# How a Two-Helix Binder Sits on a LuxR-Family Protein

## The starting complex

The target is a regulatory protein of the LuxR family from Flavobacteriales, possibly one domain of a longer protein. Proteins of this family typically bind DNA through a helix-turn-helix.

Target sequence: MSPSIAYKTLKLLRNPQEFHLKKCHENIKLSSREIEVLEQLSRGLNYNIIALNLFLSPSTIRKHIENIYTKLKVHNKLEAIEKAKTNRII

The binder is a minibinder of 89 residues, and two of its helices face the target.

Starting design: HSSALKKRLEAEFERVSIPFLAGVSEYRSDRAKMRSVLEKLAAGDVSDGEEKRLEREAEALEKRVFASQDKIHKHAAILRKLLALIEAQ

Modelled complex:
Amino acid sequence: MSPSIAYKTLKLLRNPQEFHLKKCHENIKLSSREIEVLEQLSRGLNYNIIALNLFLSPSTIRKHIENIYTKLKVHNKLEAIEKAKTNRII
Amino acid sequence: HSSALKKRLEAEFERVSIPFLAGVSEYRSDRAKMRSVLEKLAAGDVSDGEEKRLEREAEALEKRVFASQDKIHKHAAILRKLLALIEAQ
Repeated sequence: MSPSIAYKTLKLLRNPQEFHLKKCHENIKLSSREIEVLEQLSRGLNYNIIALNLFLSPSTIRKHIENIYTKLKVHNKLEAIEKAKTNRII
Repeated sequence: HSSALKKRLEAEFERVSIPFLAGVSEYRSDRAKMRSVLEKLAAGDVSDGEEKRLEREAEALEKRVFASQDKIHKHAAILRKLLALIEAQ
């Protein structure tokens, strides 16, 4: 066994947290990712900043926002934020 | 028998380590590229045409990052099982 390969492999197996980038989940409730997006929307952050903060593409952020509006039965950001605060989602 | 089994398990561990490490390298490279693209988009000092190009690039990089993450997880699971078997010898 190559010592270099063995050491690199074992080190990475020991510290796996680098490789846990979250994926989008589609379900009836707001996912943890959707809650994170909604929280940043409520702080007034634009979509490109949210994309950077969450390490997702802007197209993925827009899909999350569309899903949030559908799940909350709202039509815009202000309604989404108000409904989420009223229901203590954020 | 036990020594021969341990040697075969160690050889298999090394064999699986190669694609595992390749996946890590791909993940890190694509993640660095994606961070650069997302930083340019967040800075907001690009033309509309450049913004659309960067958005398409970010989407493609995102797919690659998730694909290499899945590859890493699959190989890591195999490697952990092999390590446990080797250590039980």

Every structure and every outcome described here is computed; nobody has yet checked any of these effects at the bench.

In the starting model, the contacts fall into two broad regions. In the first, binder residues near the beginning of helix 1 and the end of helix 2 touch the target's N-terminal part. Phe13 and Phe20 lie against target residues such as Thr9 and Leu13, Ser17 hydrogen-bonds to target Thr9, and Gln69 and His73 reach the stretch around target Phe19.

In the second region, the later part of helix 1 meets a greasy patch on the target. Met34 and Leu38 cover target Phe55, with Leu38 also reaching Ala51 and Leu52, while Ala42 fits against Ile49 and Leu52. Helix 2 adds polar contacts: Glu51 hydrogen-bonds to target Asn48, Glu55 forms a salt bridge with target Arg62, and Glu62 hydrogen-bonds to target Ser57 and Thr60.

Each candidate below changes one or two residues of the best design so far, the current lead. As you meet each mutation, try to guess its effect before reading on.

## Met34, Glu39 and Ala58: the hydrophobic patch and its edge

The first candidate carries methionine 34 to tryptophan, in helix 1. Its predicted consequence for complex formation with the target is a large loss, so the starting design remains the current lead. Met34 lies against target Phe55 and Leu56. With tryptophan, the model settles on no reliable placement, so the new contacts cannot be read. Tryptophan is greasy too, but much bulkier, and size may be the problem.

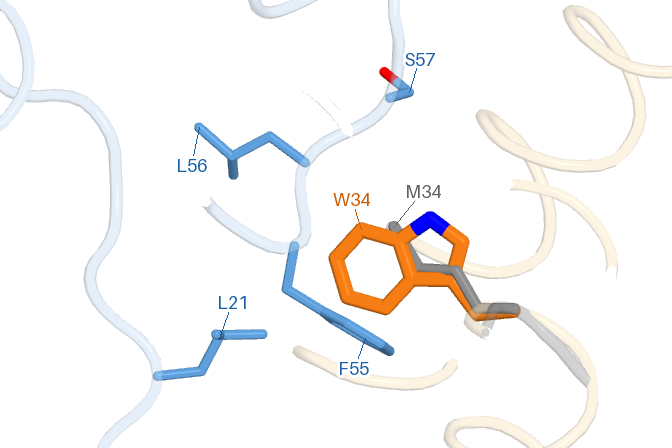
Methionine 34 to tryptophan, with the old side chain gray, the new one orange and target residues Leu21, Phe55, Leu56 and Ser57 blue. The close-ups each come from a single predicted structure, whose polar contacts are dashed; a bond that most other predictions lack is treated as absent in the text.

The next candidate combines glutamate 39 to arginine, in helix 1, with alanine 58 to proline, in helix 2. Under this pair, binding to the target is predicted to be far worse, and the lead stays put. Glu39 rests on target Leu52 and Ala58 on target Ser57; the double mutant has no trustworthy pose to compare. Proline tends to disrupt a helix, which makes it a plausible culprit, but this candidate cannot separate the two changes.

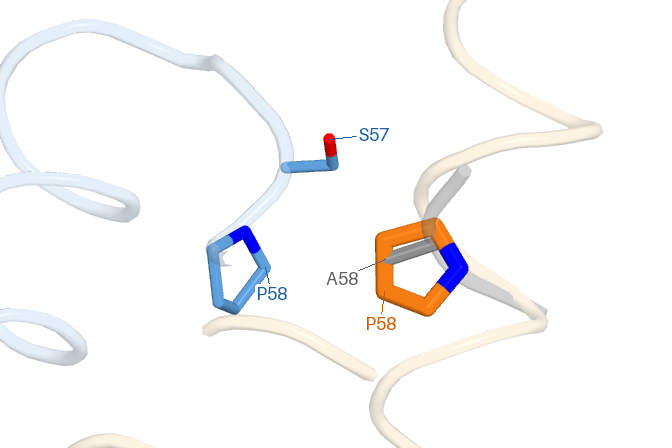
Alanine 58 to proline, shown with target residues Ser57 and Pro58.

## Glu62: the polar contact with Ser57 and Thr60

Now consider glutamate 62 to asparagine, in helix 2. Honestly, this mutant looks like a big step backward in the predictions, and the lead is unchanged. Glu62 touches target Leu56, Ser57 and Thr60, and its side chain hydrogen-bonds to both Ser57 and Thr60 as well as to the backbone of Ser57. No dependable pose emerges for asparagine. It is still polar, but shorter and uncharged, so it may not be able to replace that network.

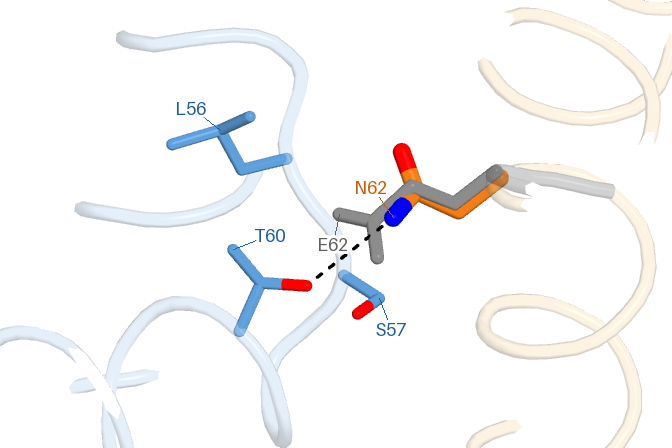
Glutamate 62 to asparagine, beside target residues Leu56, Ser57 and Thr60.

The same position then receives glutamate 62 to methionine. For complex formation with the target, the modelled consequence is again a large loss, and the lead holds. Methionine is long and flexible, but it has no charge and is a poor partner for hydrogen bonds. The model gives it no clear position; the likely cost is the polar network with Ser57 and Thr60.

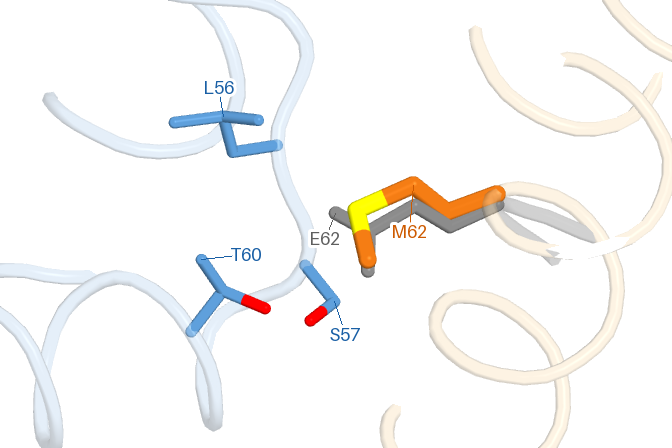
Glutamate 62 to methionine, beside target residues Leu56, Ser57 and Thr60.

## Ala42, Gln69, Ser17 and His73: contacts along both helices

This candidate pairs alanine 42 to histidine, in helix 1, with glutamine 69 to phenylalanine, in helix 2. Under the two mutations, binding to the target is expected to be worse, and they are not kept. Ala42 sits against target Ile49 and Leu52. Gln69 touches target Phe19, His20 and Leu21 and hydrogen-bonds to the backbone of Leu21. The mutant's own contacts are too uncertain to interpret. Histidine is larger and more polar than alanine, and phenylalanine cannot make glutamine's side-chain hydrogen bond; either could contribute.

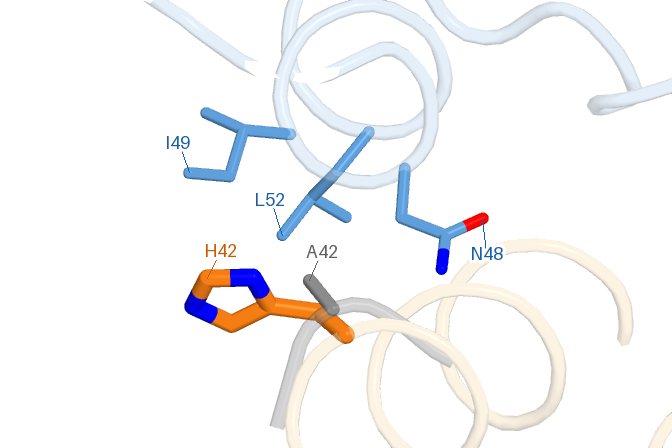
Alanine 42 to histidine, with target residues Asn48, Ile49 and Leu52.

Next come serine 17 to glycine, in helix 1, and histidine 73 to aspartate, in helix 2. Honestly, this double mutant looks like an improvement in the predictions, and it becomes the current lead. Yet it gives up contacts: Ser17 hydrogen-bonds to target Thr9, and His73 to the backbone of target Phe19, while neither replacement holds a steady target contact. The binder also shifts, and Phe13 and Glu14 lose some of their contacts with the target's N-terminal part. The contacts do not explain the gain, and the two mutations share the credit.

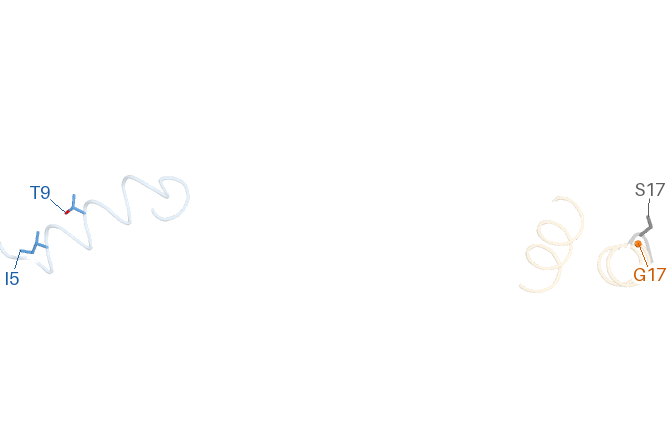
Serine 17 to glycine, with target residues Ile5 and Thr9.

## Glu62 in the shifted pose

With the new lead as background, glutamate 62 to asparagine returns. The predicted consequence for complex formation with the target is a large loss here too, so the lead of glycine 17 and aspartate 73 stands. Glu62 keeps its hydrogen bonds to target Ser57 and Thr60 in this lead. Asparagine is only loosely near those residues, even though the pose shifts and Phe13 and Glu14 pick up contacts with target Met1, Thr9 and Leu10. Those additions evidently do not compensate in the model, perhaps because the shorter, uncharged side chain cannot hold Ser57 and Thr60.

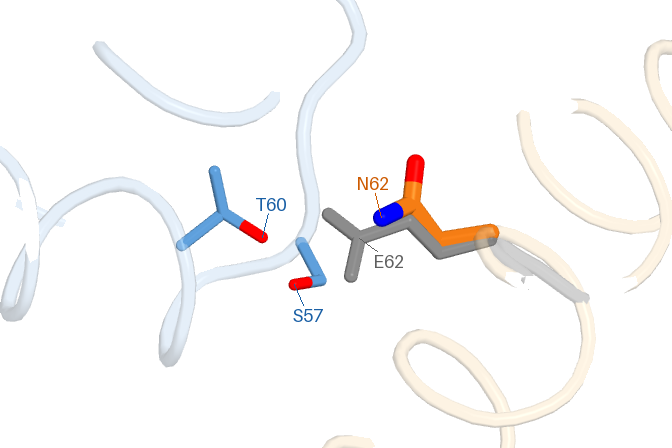
Glutamate 62 to asparagine in the newer pose, with target residues Ser57 and Thr60.

## Gln69, Gly49 and Ile72: helix 2 beyond the steady contacts

The next candidate has glutamine 69 to glutamate, in helix 2. Under this mutation, binding to the target is predicted to be better, and the candidate becomes the current lead. Gln69 has no steady contact with the target since the earlier shift, and glutamate makes none either. The pose moves again, but nothing in the contacts accounts for the gain.

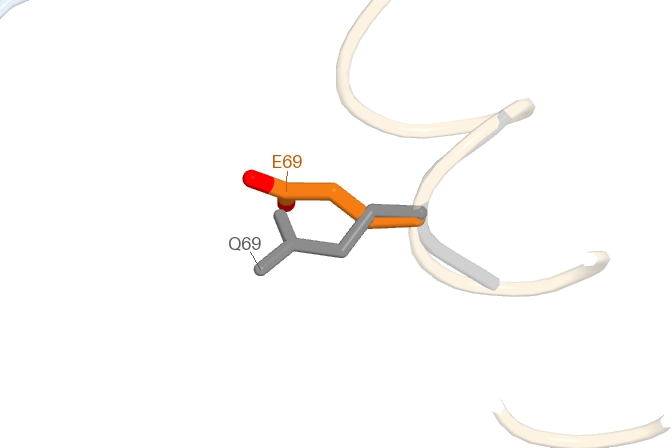
Glutamine 69 to glutamate, with no target residue close enough to be drawn.

Two more helix 2 mutations follow together: glycine 49 to glutamate and isoleucine 72 to alanine. Honestly, this double mutant looks like a wash in the predictions, and neither change is carried forward. Both positions lack steady target contacts before and after, although the pose shifts. That fits a small effect, but the pair could also hide two opposing ones.

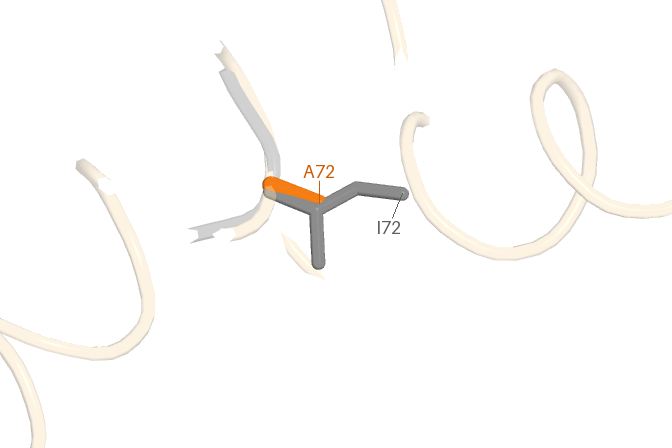
Isoleucine 72 to alanine, with no target residue close enough to be drawn.

## Met34, Leu38, Glu39 and Ala42: the helix 1 face

Position 34 comes up again with methionine 34 to phenylalanine. The modelled consequence for complex formation with the target is no real difference, so the lead keeps its methionine. Phenylalanine still covers target Phe55 and Leu56 and adds Ser57. Meanwhile, Glu55 loses its contact with target Pro58, and Ala58 its contact with target Ser57. Both side chains are large and hydrophobic, which may be why the swap is tolerated.

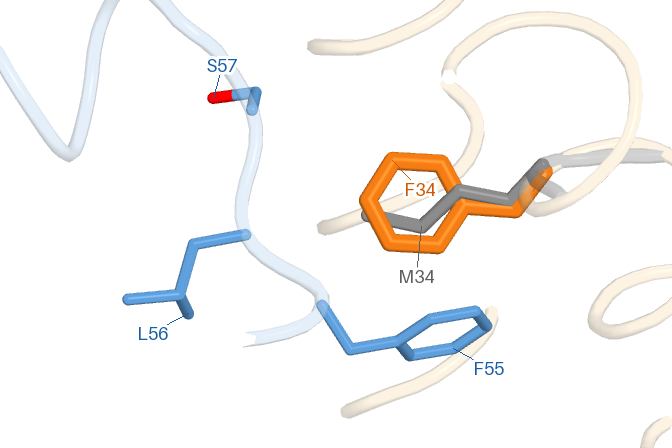
Methionine 34 to phenylalanine, with target residues Phe55, Leu56 and Ser57.

A further candidate joins leucine 38 to valine and alanine 42 to valine, both in helix 1. Under these mutations, binding to the target is predicted to be far worse, and the lead remains. Leu38 spans target Ala51, Leu52 and Phe55, while Ala42 nestles against Ile49 and Leu52. No pose can be trusted for the mutant. Valine is smaller than leucine and larger than alanine, so one site may be underfilled and the other crowded; which matters more is not resolved.

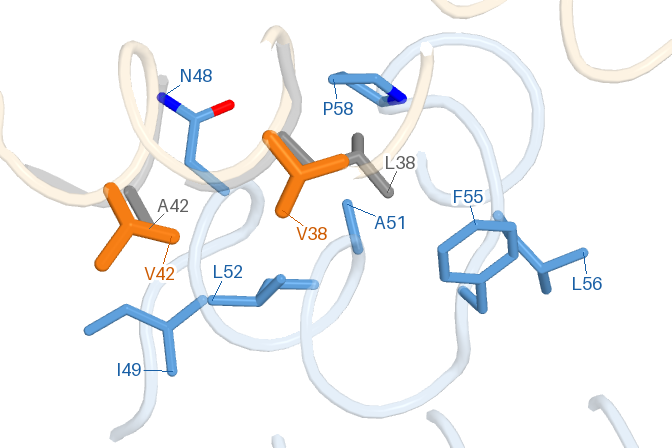
Leucine 38 to valine and alanine 42 to valine, with target residues Asn48, Ile49, Ala51, Leu52, Phe55, Leu56 and Pro58.

Now methionine 34 to glutamine joins glutamate 39 to arginine. Honestly, this double mutant looks like a large step backward by prediction, and it is set aside. Gln34 stays on target Phe55 and hydrogen-bonds to its backbone, but loses Leu56. Arg39 still rests on target Leu52, and the hydrogen bond from Glu51 to target Asn48 disappears. Putting a polar side chain in a greasy spot may be costly, though the pair alone does not prove it.

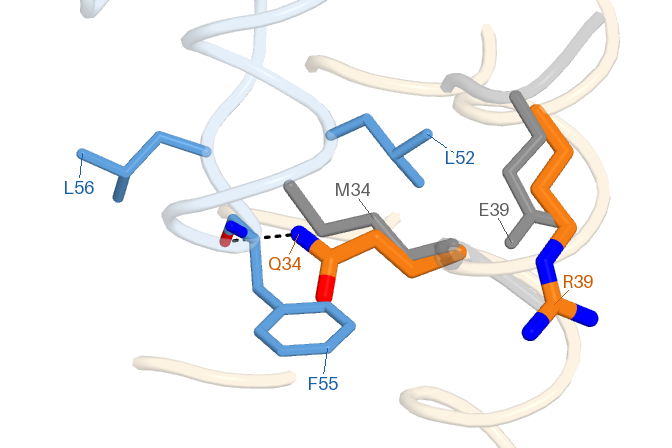
Methionine 34 to glutamine and glutamate 39 to arginine, with target residues Leu52, Phe55 and Leu56.

## Gly49 and Arg80: two more helix 2 positions

Glycine 49 to glutamate reappears, this time with arginine 80 to phenylalanine, also in helix 2. Its predicted consequence for complex formation with the target is a gain, and both mutations enter the current lead. Neither residue has a steady target contact before or after, though the pose shifts. The contacts leave the gain unexplained, and the credit stays with the pair.

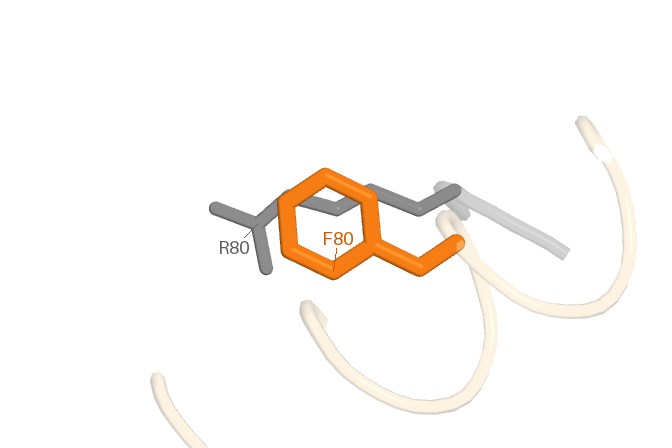
Arginine 80 to phenylalanine, with no target residue close enough to be drawn.

## Ala42, Glu39, Glu59 and Leu41: around Leu52 and the Ser57 loop

Alanine 42 to isoleucine now stands alone. Under this mutation, binding to the target is predicted to be far worse, and alanine stays in the lead. Isoleucine keeps target Ile49 and Leu52 and adds Asn48, but its neighbors rearrange: Leu38 gives up Phe55 for Pro58, Glu39 leaves Leu52, and Glu51 loses its hydrogen bond to Asn48. Glu62 does gain a contact with Thr60. The added bulk probably pushes the surrounding contacts out of place.

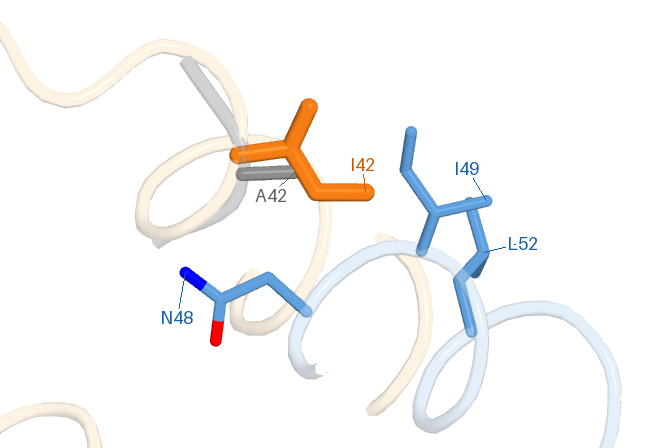
Alanine 42 to isoleucine, with target residues Asn48, Ile49 and Leu52.

The next pair is glutamate 39 to arginine, in helix 1, and glutamate 59 to aspartate, in helix 2. Honestly, this double mutant looks like a wash in the predictions, and the lead does not change. Arg39 rests on target Leu52 just as glutamate does. Glu59 is only marginally in touch with target Ser57 and Ser59, whereas Asp59 hydrogen-bonds to both. The extra hydrogen bonds bring no clear predicted benefit.

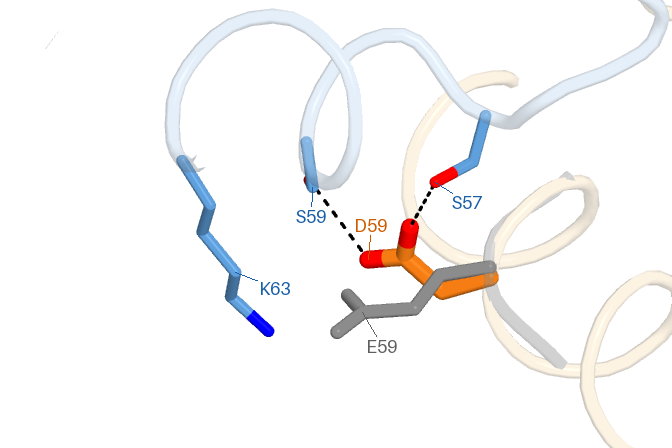
Glutamate 59 to aspartate, with target residues Ser57, Ser59 and Lys63.

Another helix 1 pair is methionine 34 to valine with leucine 41 to serine. The expected consequence for complex formation with the target is a large loss, and the lead stands. Met34 covers Phe55 and Leu56; Leu41 lies on target Asn48 and Pro58, and its backbone hydrogen-bonds to Asn48. The mutant has no well-defined placement. Both replacements are smaller, and serine is also polar, so lost hydrophobic cover is a reasonable guess, shared between them.

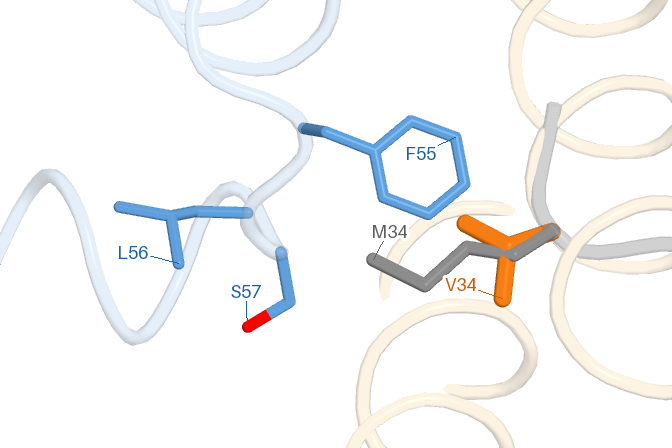
Methionine 34 to valine, with target residues Phe55, Leu56 and Ser57.

## Glu62 once more: greasy or positive

Glutamate 62 to leucine puts a hydrophobic residue at the Ser57 contact. Under this mutation, binding to the target is predicted to be far worse, and glutamate is retained. Glu62 still hydrogen-bonds to target Ser57 and Thr60 in the lead. Leucine leaves the model without a convincing pose, and it cannot form side-chain hydrogen bonds at all.

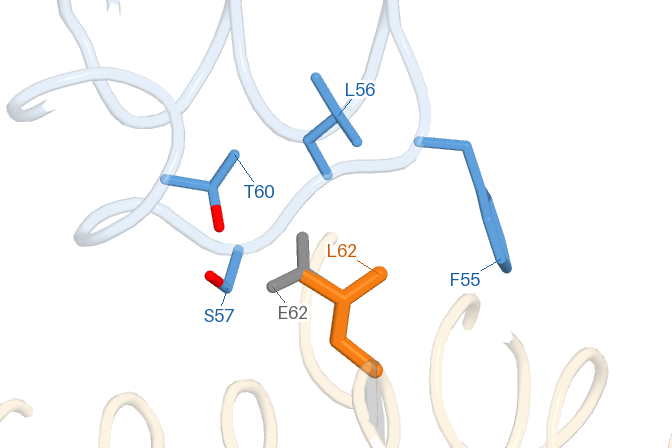
Glutamate 62 to leucine, with target residues Phe55, Leu56, Ser57 and Thr60.

Glutamate 62 to lysine keeps a long, charged side chain but reverses the charge. Honestly, this mutant looks like a major step backward in the predictions too, and the lead is untouched. Its contacts cannot be assigned with any confidence. Length and polarity alone do not seem to be enough here; the negative charge probably matters.

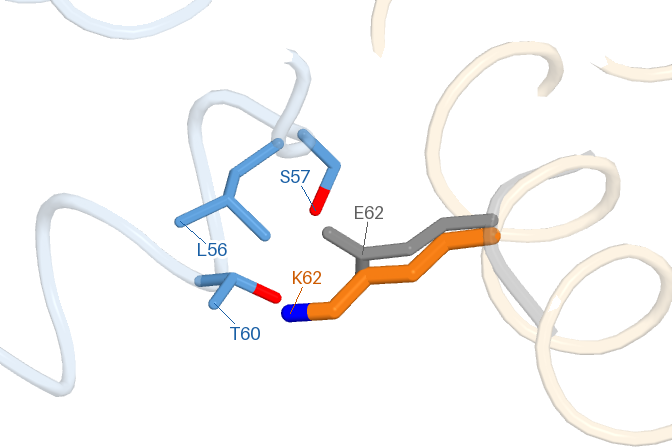
Glutamate 62 to lysine, with target residues Leu56, Ser57 and Thr60.

## The best design and what this target wants

The overall best is the candidate with glutamate 49 and phenylalanine 80, which also carries glycine 17, aspartate 73 and glutamate 69. It is predicted to be far better than the starting design, with a confidently modelled interface.

Final design: HSSALKKRLEAEFERVGIPFLAGVSEYRSDRAKMRSVLEKLAAGDVSDEEEKRLEREAEALEKRVFASEDKIDKHAAILFKLLALIEAQ

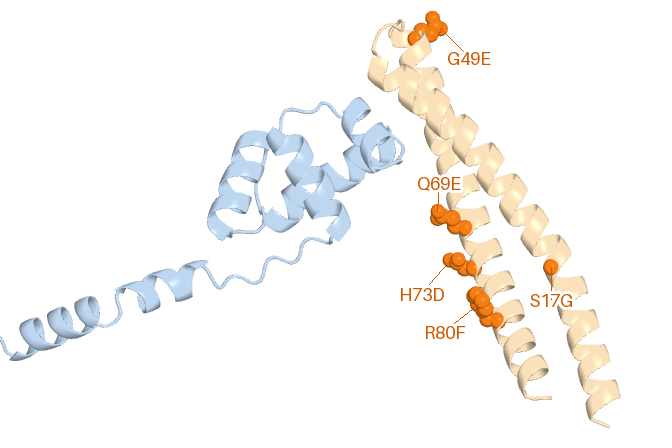
The whole final complex, with the target pale blue, the binder pale orange and the side chains that differ from the start as orange spheres.

The final interface is concentrated on target residues 48 to 62. The predictions favor a binder that covers the greasy patch there and places a negative charge beside it.

Position 62 gives the clearest lesson. Glutamate hydrogen-bonds to target Ser57 and Thr60, and asparagine, methionine, leucine and lysine are all predicted to be far worse. A long, negatively charged side chain is the safe choice.

Position 42 favors something small against target Ile49 and Leu52. Isoleucine alone is predicted to be far worse, and the candidates with histidine or valine also lose, though each carries a second mutation. Position 34 favors a sizeable hydrophobic residue over Phe55 and Leu56: methionine and phenylalanine come out about equal, while tryptophan appears too large. Glutamine and valine appear only in losing pairs, so the case against them is weaker.

Leu38 and Leu41 supply further hydrophobic cover, and shrinking them looks risky, although neither is tested alone. Position 39 seems more forgiving: arginine is neutral beside aspartate 59, which shifts suspicion in its two losing pairs toward proline 58 and glutamine 34. Avoiding proline in the middle of helix 2 is therefore sensible, if not proven. Glu51, facing Asn48, and Glu55, facing Arg62 and Pro58, are never varied, but their polar contacts persist in the final model and merit keeping.

Finally, all the predicted gains come from mutations that make no steady contact with the target. Positions away from the interface are worth exploring, even when the contacts cannot say why they help.